# A minibinder for a Lactobacillaceae GNAT acetyltransferase

The target was a GNAT family acetyltransferase from Lactobacillaceae, and the sequence used may cover only one domain of the protein.

Target sequence: MPEKPTFRLFDPRDAENVAAIVAKTMRTSNAVDYSSDYIEADLARLTAAYFLEKAQATHFYVMELADQIIGTGAIGPYWDVAGEASLFSIFILPEYQHQGFGLLLIDTLEQDDYFKQAHRIEIPASITGRPFYEAMGYQIKGNQSEPDAEQLYRLEKFHTPET

The site spanned helices, strands and loops. The starting design, a helical minibinder of 71 residues, lay across it.

Starting sequence: RRFTEEEKERIRRRLRLASPSEIVDLIENGAYAEKFAGIRDEAREIFEALAGDPAAARAELLQLVEDALNQ

Backbone model:
């Protein structure tokens, strides 16, 4: 029986490790669609300090396997728009991708109170990540046919609020 | 006054972490989209014109928002 990951909220002591995981994942997975120069420019913003602040503004989860953080995912308000939420910072280390762990991560985020109280949940998705979110029931927002200038699609899911 | 001091502080805090795409998204689709209507086209133009230079795009978009907050 394969070992299953567990989930907990981000702790400030995780910030350096999370930043390293995100950097490794972007340099490996996003290199398919983005130049090295672009990735490094974006990573200059995605520091330990960034994740400390992000975790204060969201419910930021870490995914652990064998006492190691192997992934992240966050959910929080969509720009203070009533009844709307957004997913953020969804990363899984490359060696743990394509093993069903992404499904577990999304399920965890969708059990969060931010998701339950929202009627619309949005995710900015990389070109690489789009098919995964579509499989989870997220669909292109509006009529976006091409990725934006940061090579992102915006996907959304509608939900009947539970409270 | 178009933005309260609390709204300005909240927007500035949200934008501290924001990429160019996220700044444009706040302008176009956020809780304050009507108040930002006057800068929407310029924001989109900046974002698209500076697609290869995210640091420059971010700096120009942040200035555009700040100017709008102080009107």
């Amino acid at each position: 029986m394969p070992e299953k990951p567990t989930f907990r909220l981000f702790d400030p002591r995780d910030a350096e490790n999370v930043a390293a995981i995100v950097a490794k994942t972007m340099r490996t997975s996003n290199a398919v669609d983005y130049s090295s120069d672009y990735i490094e420019a974006d990573l200059a913003r995605l520091t330990a300090a960034y994740f400390l602040e992000k975790a204060q503004a969201t419910h930021f989860y870490v995914m652990e396997l064998a006492d190691q953080i192997i992934g992240t995912g966050a959910i929080g308000p969509y720009w203070d728009v009533a009844g709307e939420a957004s997913l953020f910072s969804i990363f899984i280390l490359p060696e743990y991708q394509h093993q069903g762990f992404g499904l577990l991560l999304i399920d965890t985020l969708e059990q969060d109170d931010y998701f339950k109280q929202a009627h619309r949940i949005e995710i900015p998705a990389s070109i690489t990540g789009r098919p995964f979110y579509e499989a989870m029931g997220y669909q292109i927002k509006g009529n976006q046919s091409e990725p934006d200038a940061e090579q992102l699609y915006r996907l959304e899911k509608f939900h009947t609020p539970e409270t | 006054r178009r933005f309260t001091e609390e709204e300005k502080e909240r927007i500035r805090r949200r934008l501290r972490l924001a990429s160019p795409s996220e700044i444009v998204d706040l302008i176009e689709n956020g809780a304050y989209a009507e108040k930002f209507a006057g800068i929407r086209d310029e924001a989109r133009e900046i974002f698209e014109a500076l697609a290869g230079d995210p640091a420059a795009a971010r700096a120009e978009l942040l200035q555009l928002v700040e100017d709008a907050l102080n009107q």

On the target, one loop presented Tyr78, Trp79, Asp80 and Val81, and another presented Asp148, Ala149 and Glu150, near the strand residue Arg154. A helical region contributed Tyr38, Arg45, Tyr50, Glu53 and Lys54.

All structures and binding outcomes here were predicted by computation, and none came from an assay. A script chose the changes, and each candidate was built on, and compared with, the best design so far.

## The target's Asp80 and Glu53

The first candidate carried Ala31Lys, in the binder loop after helix 2, where the alanine had rested against target Asp80 and Val81. The change was expected to leave binding as it was. The lysine stayed against Asp80 but lost Val81, and it formed no salt bridge despite the neighbouring acid. It was not kept.

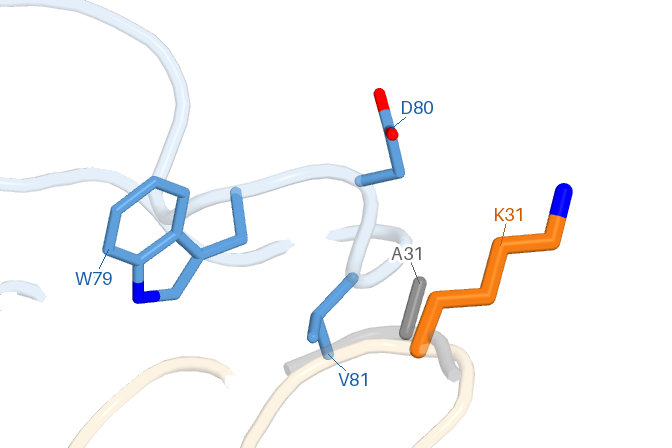
Ala31Lys beside target Trp79, Asp80 and Val81, with the old side chain in gray, the new one in orange and target residues in blue. Only one of the repeated predictions is pictured each time, with dashes for its possible hydrogen bonds; some don't hold up in repeat predictions, and the text doesn't count them.

Arg16His changed a residue in binder helix 1 that had lain against target Glu53 and formed a salt bridge with it. What this variant did to predicted binding was essentially nothing. The shorter histidine only grazed Glu53, and binder Leu17 lost touch with target Lys54. The salt bridge appeared dispensable, perhaps because water competes well for surface charges. The arginine stayed.

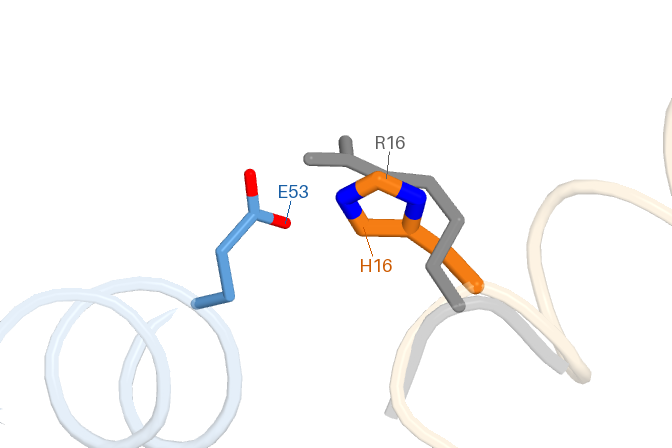
Arg16His and target Glu53.

Arg14Gln, also in helix 1, replaced an arginine that had leaned on target Trp79 and formed a salt bridge with target Asp80. Modelled binding improved, and this became the best design so far. The glutamine kept the Trp79 contact and hydrogen-bonded to Asp80, while binder Arg10 went from simply touching Asp80 to forming a salt bridge with it. One arginine and a neutral donor may have suited this carboxylate better than two arginines crowded together.

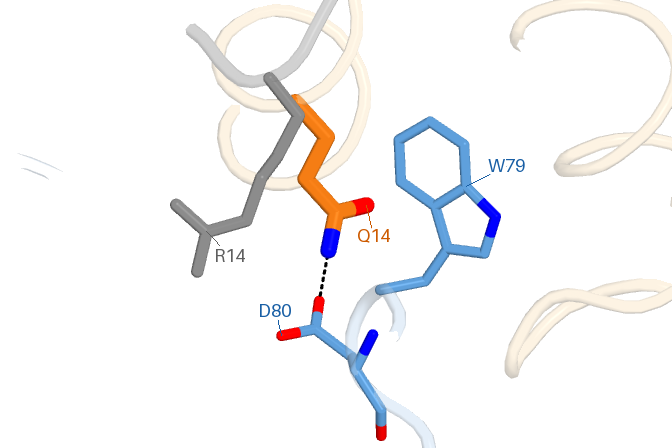
Arg14Gln with target Trp79 and Asp80.

## The target's Asp148 to Glu150 loop and its surroundings

Phe47Tyr added a hydroxyl to a ring in binder helix 3 that had covered target Asp148, Ala149 and Glu150. Given this change, the binder was predicted to bind no differently. The tyrosine covered the same residues and hydrogen-bonded to Asp148 and the Glu150 backbone. Binder Pro20 gained contact with Glu150, but binder Ser19 lost its hydrogen bond there. The new bonds may only have repaid that loss and the cost of taking the hydroxyl out of water. Phe47 was retained.

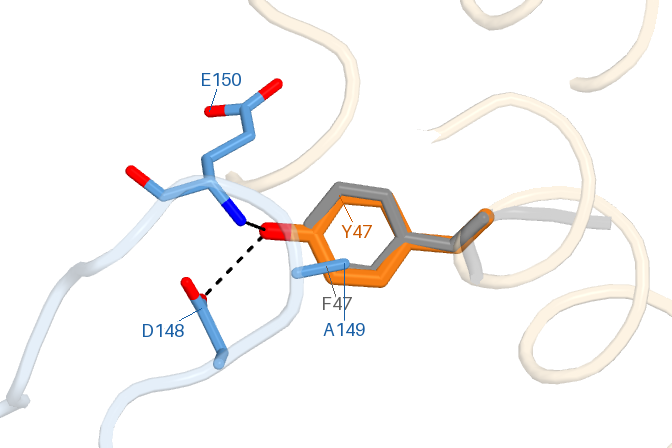
Phe47Tyr against target Asp148, Ala149 and Glu150.

The next candidate combined Arg16Asn, Ser19Tyr and Phe47His. Arg16 had paired with target Glu53, Ser19 in the loop after helix 1 had hydrogen-bonded to target Glu150, and Phe47 had covered the loop containing that glutamate. Together the changes were expected to weaken binding, and they were dropped.

Asn16 hydrogen-bonded to Glu53, and Tyr19 did so to target Asp42 and Arg45 while still touching Glu150. His47, however, reached only target Ala149. Poorer coverage by the smaller, more polar ring was a plausible cause, though this candidate could not separate the three changes.

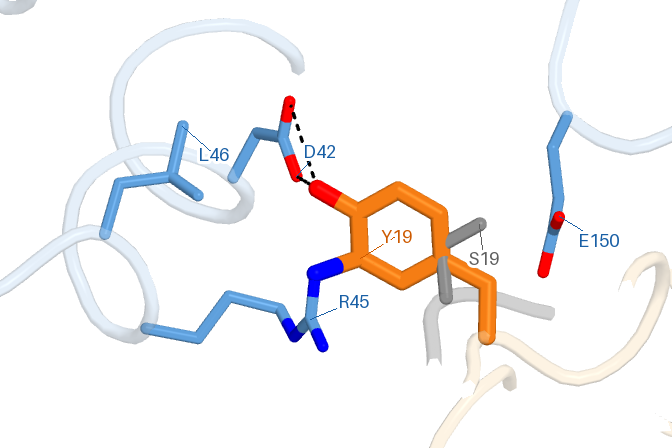
Ser19Tyr with target Asp42, Arg45, Leu46 and Glu150.

Arg16Asp, Glu22Lys and Ala51Ser came together. Arg16 had formed its salt bridge with target Glu53, Glu22 in helix 2 had rested on target Trp79, and Ala51 in the loop after helix 3 had brushed target Ala149. This variant greatly reduced predicted binding and was discarded.

Asp16 put a negative charge close to Glu53. Lys22 still touched Trp79, and Ser51 made only faint contact with target Tyr38 and Ala149. Binder Ser21 lost its side-chain hydrogen bonds to target Asp148 and Arg154, gaining one to Glu150. Charge repulsion and the disturbance at Ser21 could both have contributed, but no single change could be blamed.

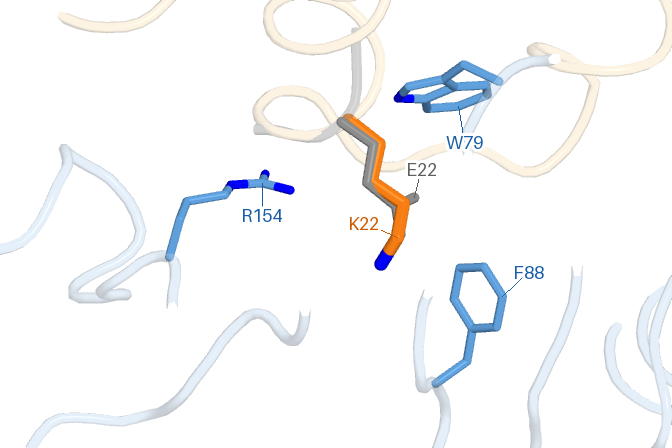
Glu22Lys with target Trp79, Phe88 and Arg154.

Another candidate carried Asp25Val and Asn29Phe in helix 2, along with Phe47Val. Asp25 had hydrogen-bonded to target Tyr78 and Trp79 and formed a salt bridge with target Arg154, despite lying near target Glu122. Asn29 had touched Tyr78, and Phe47 had spanned target Asp148 to Glu150. Computed binding deteriorated sharply, and the changes were not kept.

Val25 touched Tyr78, Trp79 and Arg154 but could not supply the polar bonds. Phe29 lay against Tyr78 and target Lys141, while Val47 scarcely reached Ala149. Binder Ser21 also traded its bond to Asp148 for one to Glu150. The loss of the aspartate's network and of the ring at position 47 probably outweighed any added nonpolar contact.

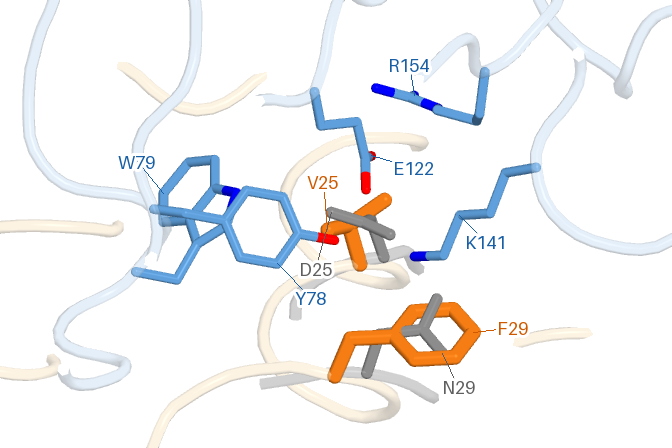
Asp25Val and Asn29Phe with target Tyr78, Trp79, Glu122, Lys141 and Arg154.

## The target's helical patch and Ala149 loop

Leu17His changed a helix 1 residue that had nestled against target Tyr50, Glu53 and Lys54, with its backbone hydrogen-bonded to target Arg45. With histidine there, the binder was predicted to bind much as before. His17 stayed against Tyr50 and Glu53 and hydrogen-bonded to the latter, but lost the Lys54 contact and the bond to Arg45. The exchange seemed roughly even, and the leucine remained.

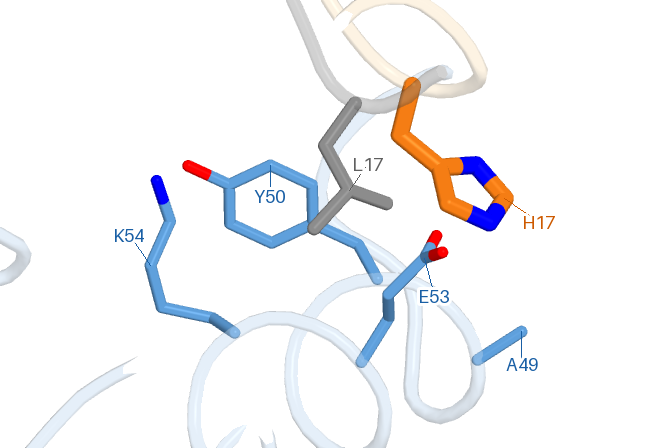
Leu17His with target Ala49, Tyr50, Glu53 and Lys54.

Phe47Lys put a flexible, positive side chain in place of the ring over target Asp148, Ala149 and Glu150. The change was expected to weaken binding and was set aside. Although the loop was acidic, the lysine formed no salt bridge and only skimmed Asp148. This suggested that the loop favored a broad ring over an opposite charge, in keeping with the earlier tyrosine, histidine and valine candidates.

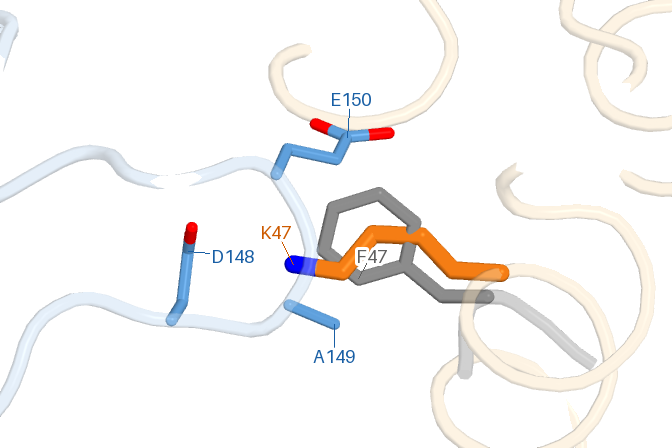
Phe47Lys beside target Asp148, Ala149 and Glu150.

Leu17Asp placed an acid where the leucine had met target Tyr50, Glu53 and Lys54. The effect on modelled binding was negligible. The aspartate kept the Tyr50 contact and the backbone bond to target Arg45, but no longer reached Glu53 or Lys54. Since histidine had also been tolerated, this position did not appear to need a hydrophobic side chain. Leu17 was again retained.

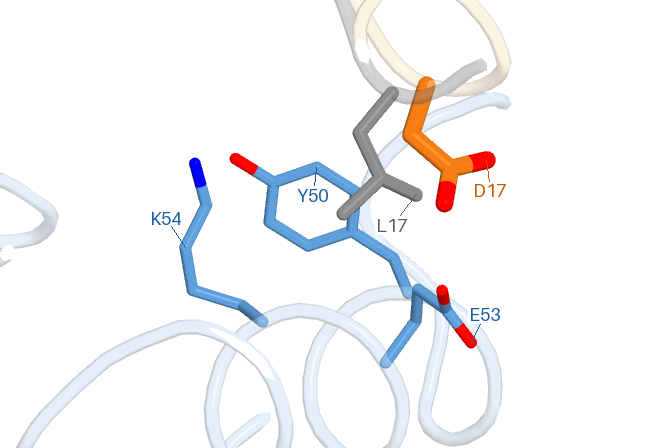
Leu17Asp with target Tyr50, Glu53 and Lys54.

## Around the target's Trp79 and Arg45

Ala31Lys was tried again, now in the design containing Gln14, where the alanine had touched only target Asp80. Predicted binding improved, making this the best design so far. Lys31 lay against Asp80, and its backbone hydrogen-bonded to the backbone of target Trp79. Elsewhere, binder Arg58 came close to the like charge of target Arg45.

The backbone bond had been absent when the same change was made in the starting design. Arg14Gln may have let the binder loop settle differently, so that the value of the lysine depended on its surroundings.

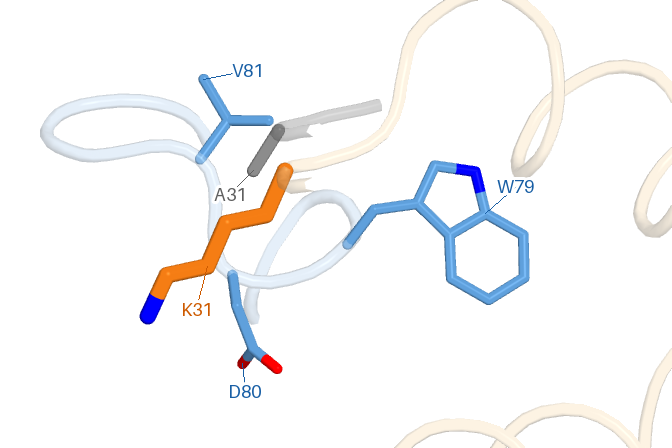
Ala31Lys with target Trp79, Asp80 and Val81.

Ser19Tyr was then made alone. In this design the serine had only glancing contact with target Arg45 and Glu150. With the tyrosine, the binder was predicted to bind no differently, and the change was not kept.

Tyr19 hydrogen-bonded to target Asp42 and Arg45 and lay against Glu150. However, binder Ser21 exchanged its side-chain bonds to target Asp148 and Arg154 for one to Glu150, and binder Phe47 lost contact with Asp148. These gains and losses may have cancelled. The result also hinted that Tyr19 had not been the main problem in the earlier triple change.

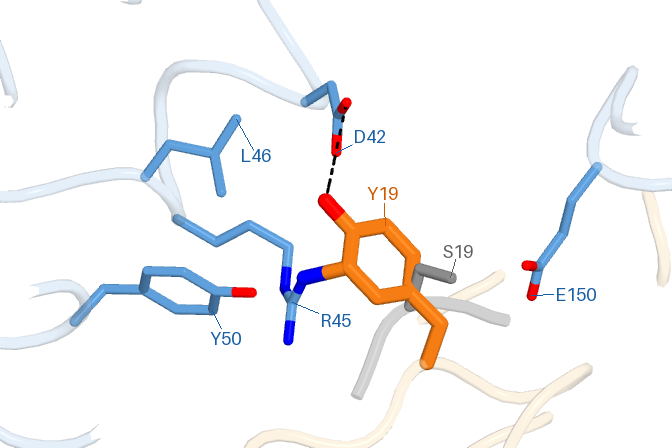
Ser19Tyr with target Asp42, Arg45, Leu46, Tyr50 and Glu150.

Glu22Ala, Leu26Met and Glu60Ala formed the next candidate. Glu22 and Leu26 in helix 2 had both rested on target Trp79, while Glu60 in helix 4 had no consistent contact with the target. The combination was expected to improve binding, and it became the best design so far.

Ala22 and Met26 both stayed against Trp79, and Ala60 remained out of contact. Binder Leu15 now reached Trp79 too, the backbone of binder Ser21 gained a hydrogen bond to target Arg154, and binder Arg16 settled against target Glu53. A small residue and a flexible nonpolar one may have allowed a closer fit around the indole ring, but none of the changes was tested alone.

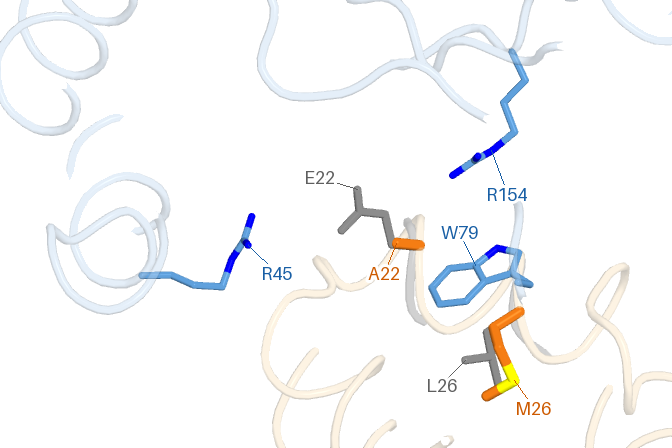
Glu22Ala and Leu26Met with target Arg45, Trp79 and Arg154.

Ala18Gly removed a methyl group from the loop after helix 1, where the alanine had lightly touched target Arg45 and Trp79. This variant did essentially nothing to computed binding. The glycine kept only the faint Arg45 contact, suggesting that the methyl group had contributed little. Ala18 stayed.

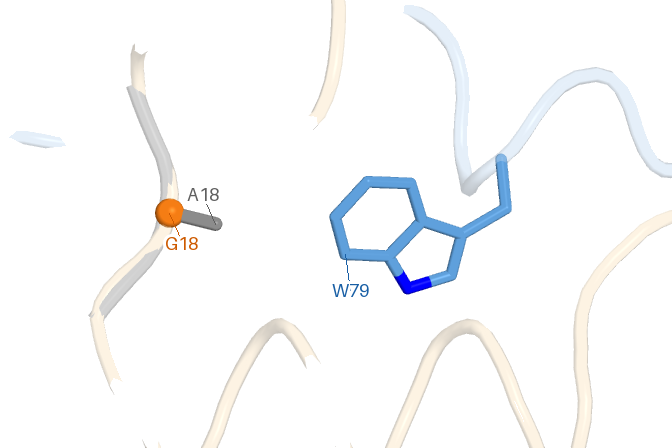
Ala18Gly near target Trp79.

## The target's Ala149, Glu150 and Arg154

Glu48Asn shortened and neutralized a helix 3 residue that had just brushed target Ala149. Predicted binding remained comparable, and the change was not kept. The asparagine was equally peripheral. Binder Pro54 lost contact with target Ala41, and binder Arg58 drew away from target Arg45, giving up a contact but also a likely repulsion.

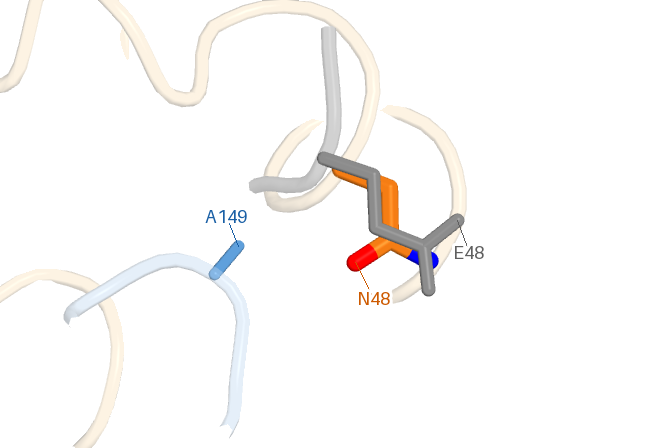
Glu48Asn near target Ala149.

Gln14Leu, Leu15Gly and Ser21Glu were made together. In helix 1, Gln14 and Leu15 had flanked target Trp79, and Gln14 had hydrogen-bonded to target Asp80. Ser21 in helix 2 had hydrogen-bonded to target Asp148 and Arg154, with its backbone bonded to Glu150 and Arg154. Given these changes, the binder was predicted to bind far worse, and they were discarded.

The complex could not be modelled reliably, so no new contacts could be read. On chemical grounds, leucine could not hydrogen-bond to Asp80, glycine removed a side chain from Trp79 and might loosen the helix, and glutamate brought bulk and negative charge between two target acids. Any of these could have contributed.

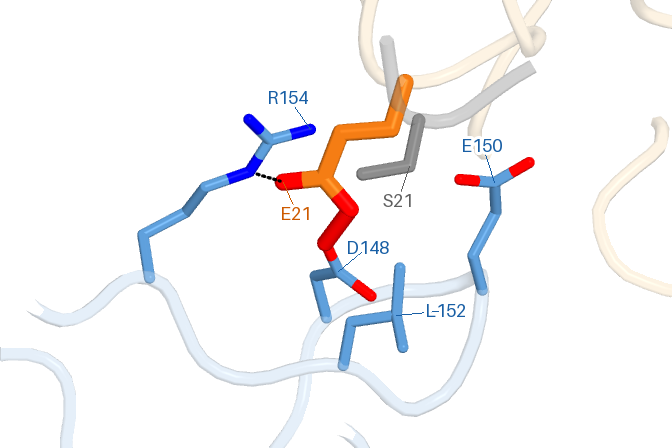
Ser21Glu with target Asp148, Glu150, Leu152 and Arg154.

Glu48Gln removed the charge, but kept the length, of the glutamate that had grazed target Ala149. The change was expected to leave binding as it was. The glutamine made the same slight contact, which, like the asparagine result, suggested that the charge here mattered little. Glu48 was retained.

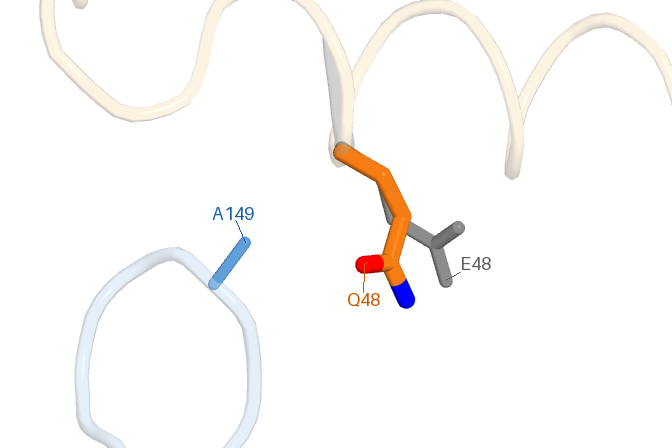
Glu48Gln near target Ala149.

## The resulting design

The best design overall carried Arg14Gln, Glu22Ala, Leu26Met, Ala31Lys and Glu60Ala. It was predicted to bind far better than the starting design, and its interface was modelled with confidence.

Final sequence: RRFTEEEKERIRRQLRLASPSAIVDMIENGKYAEKFAGIRDEAREIFEALAGDPAAARAALLQLVEDALNQ

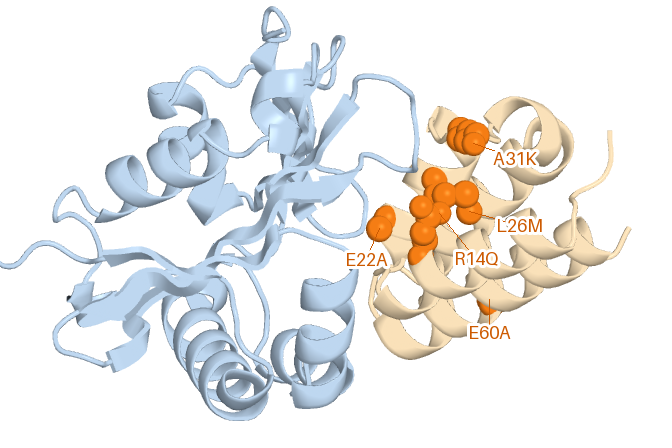
The whole final complex, with the target in pale blue, the binder in pale orange and the side chains that differ from the start as orange spheres.

## What the target favored in a binder

Every step that improved predicted binding included a change beside target Trp79 or Asp80. The predictions favored surrounding Trp79 with uncharged side chains, supplied by binder Gln14, Leu15, Ala22 and Met26. At target Asp80 they favored a neutral hydrogen-bond donor at binder position 14 alongside the Arg10 salt bridge. Binder Lys31 helped once Gln14 was present, apparently through a backbone bond to Trp79.

The predictions also favored keeping a small polar residue at binder position 21, facing target Asp148, Glu150 and Arg154, and an aspartate at position 25, linking target Tyr78, Trp79 and Arg154. That evidence was indirect, since both were only changed in combinations. Binder position 47 was best served by phenylalanine or tyrosine lying across the target's Asp148 to Glu150 loop.

Binder positions 16 to 19 and 48 tolerated the single changes tried, and extra hydrogen bonds there brought no predicted gain. The predictions argued against lysine at position 47 and, less directly, against a smaller residue there, acids at positions 16 and 21, valine at position 25, and removing the Leu15 side chain from target Trp79.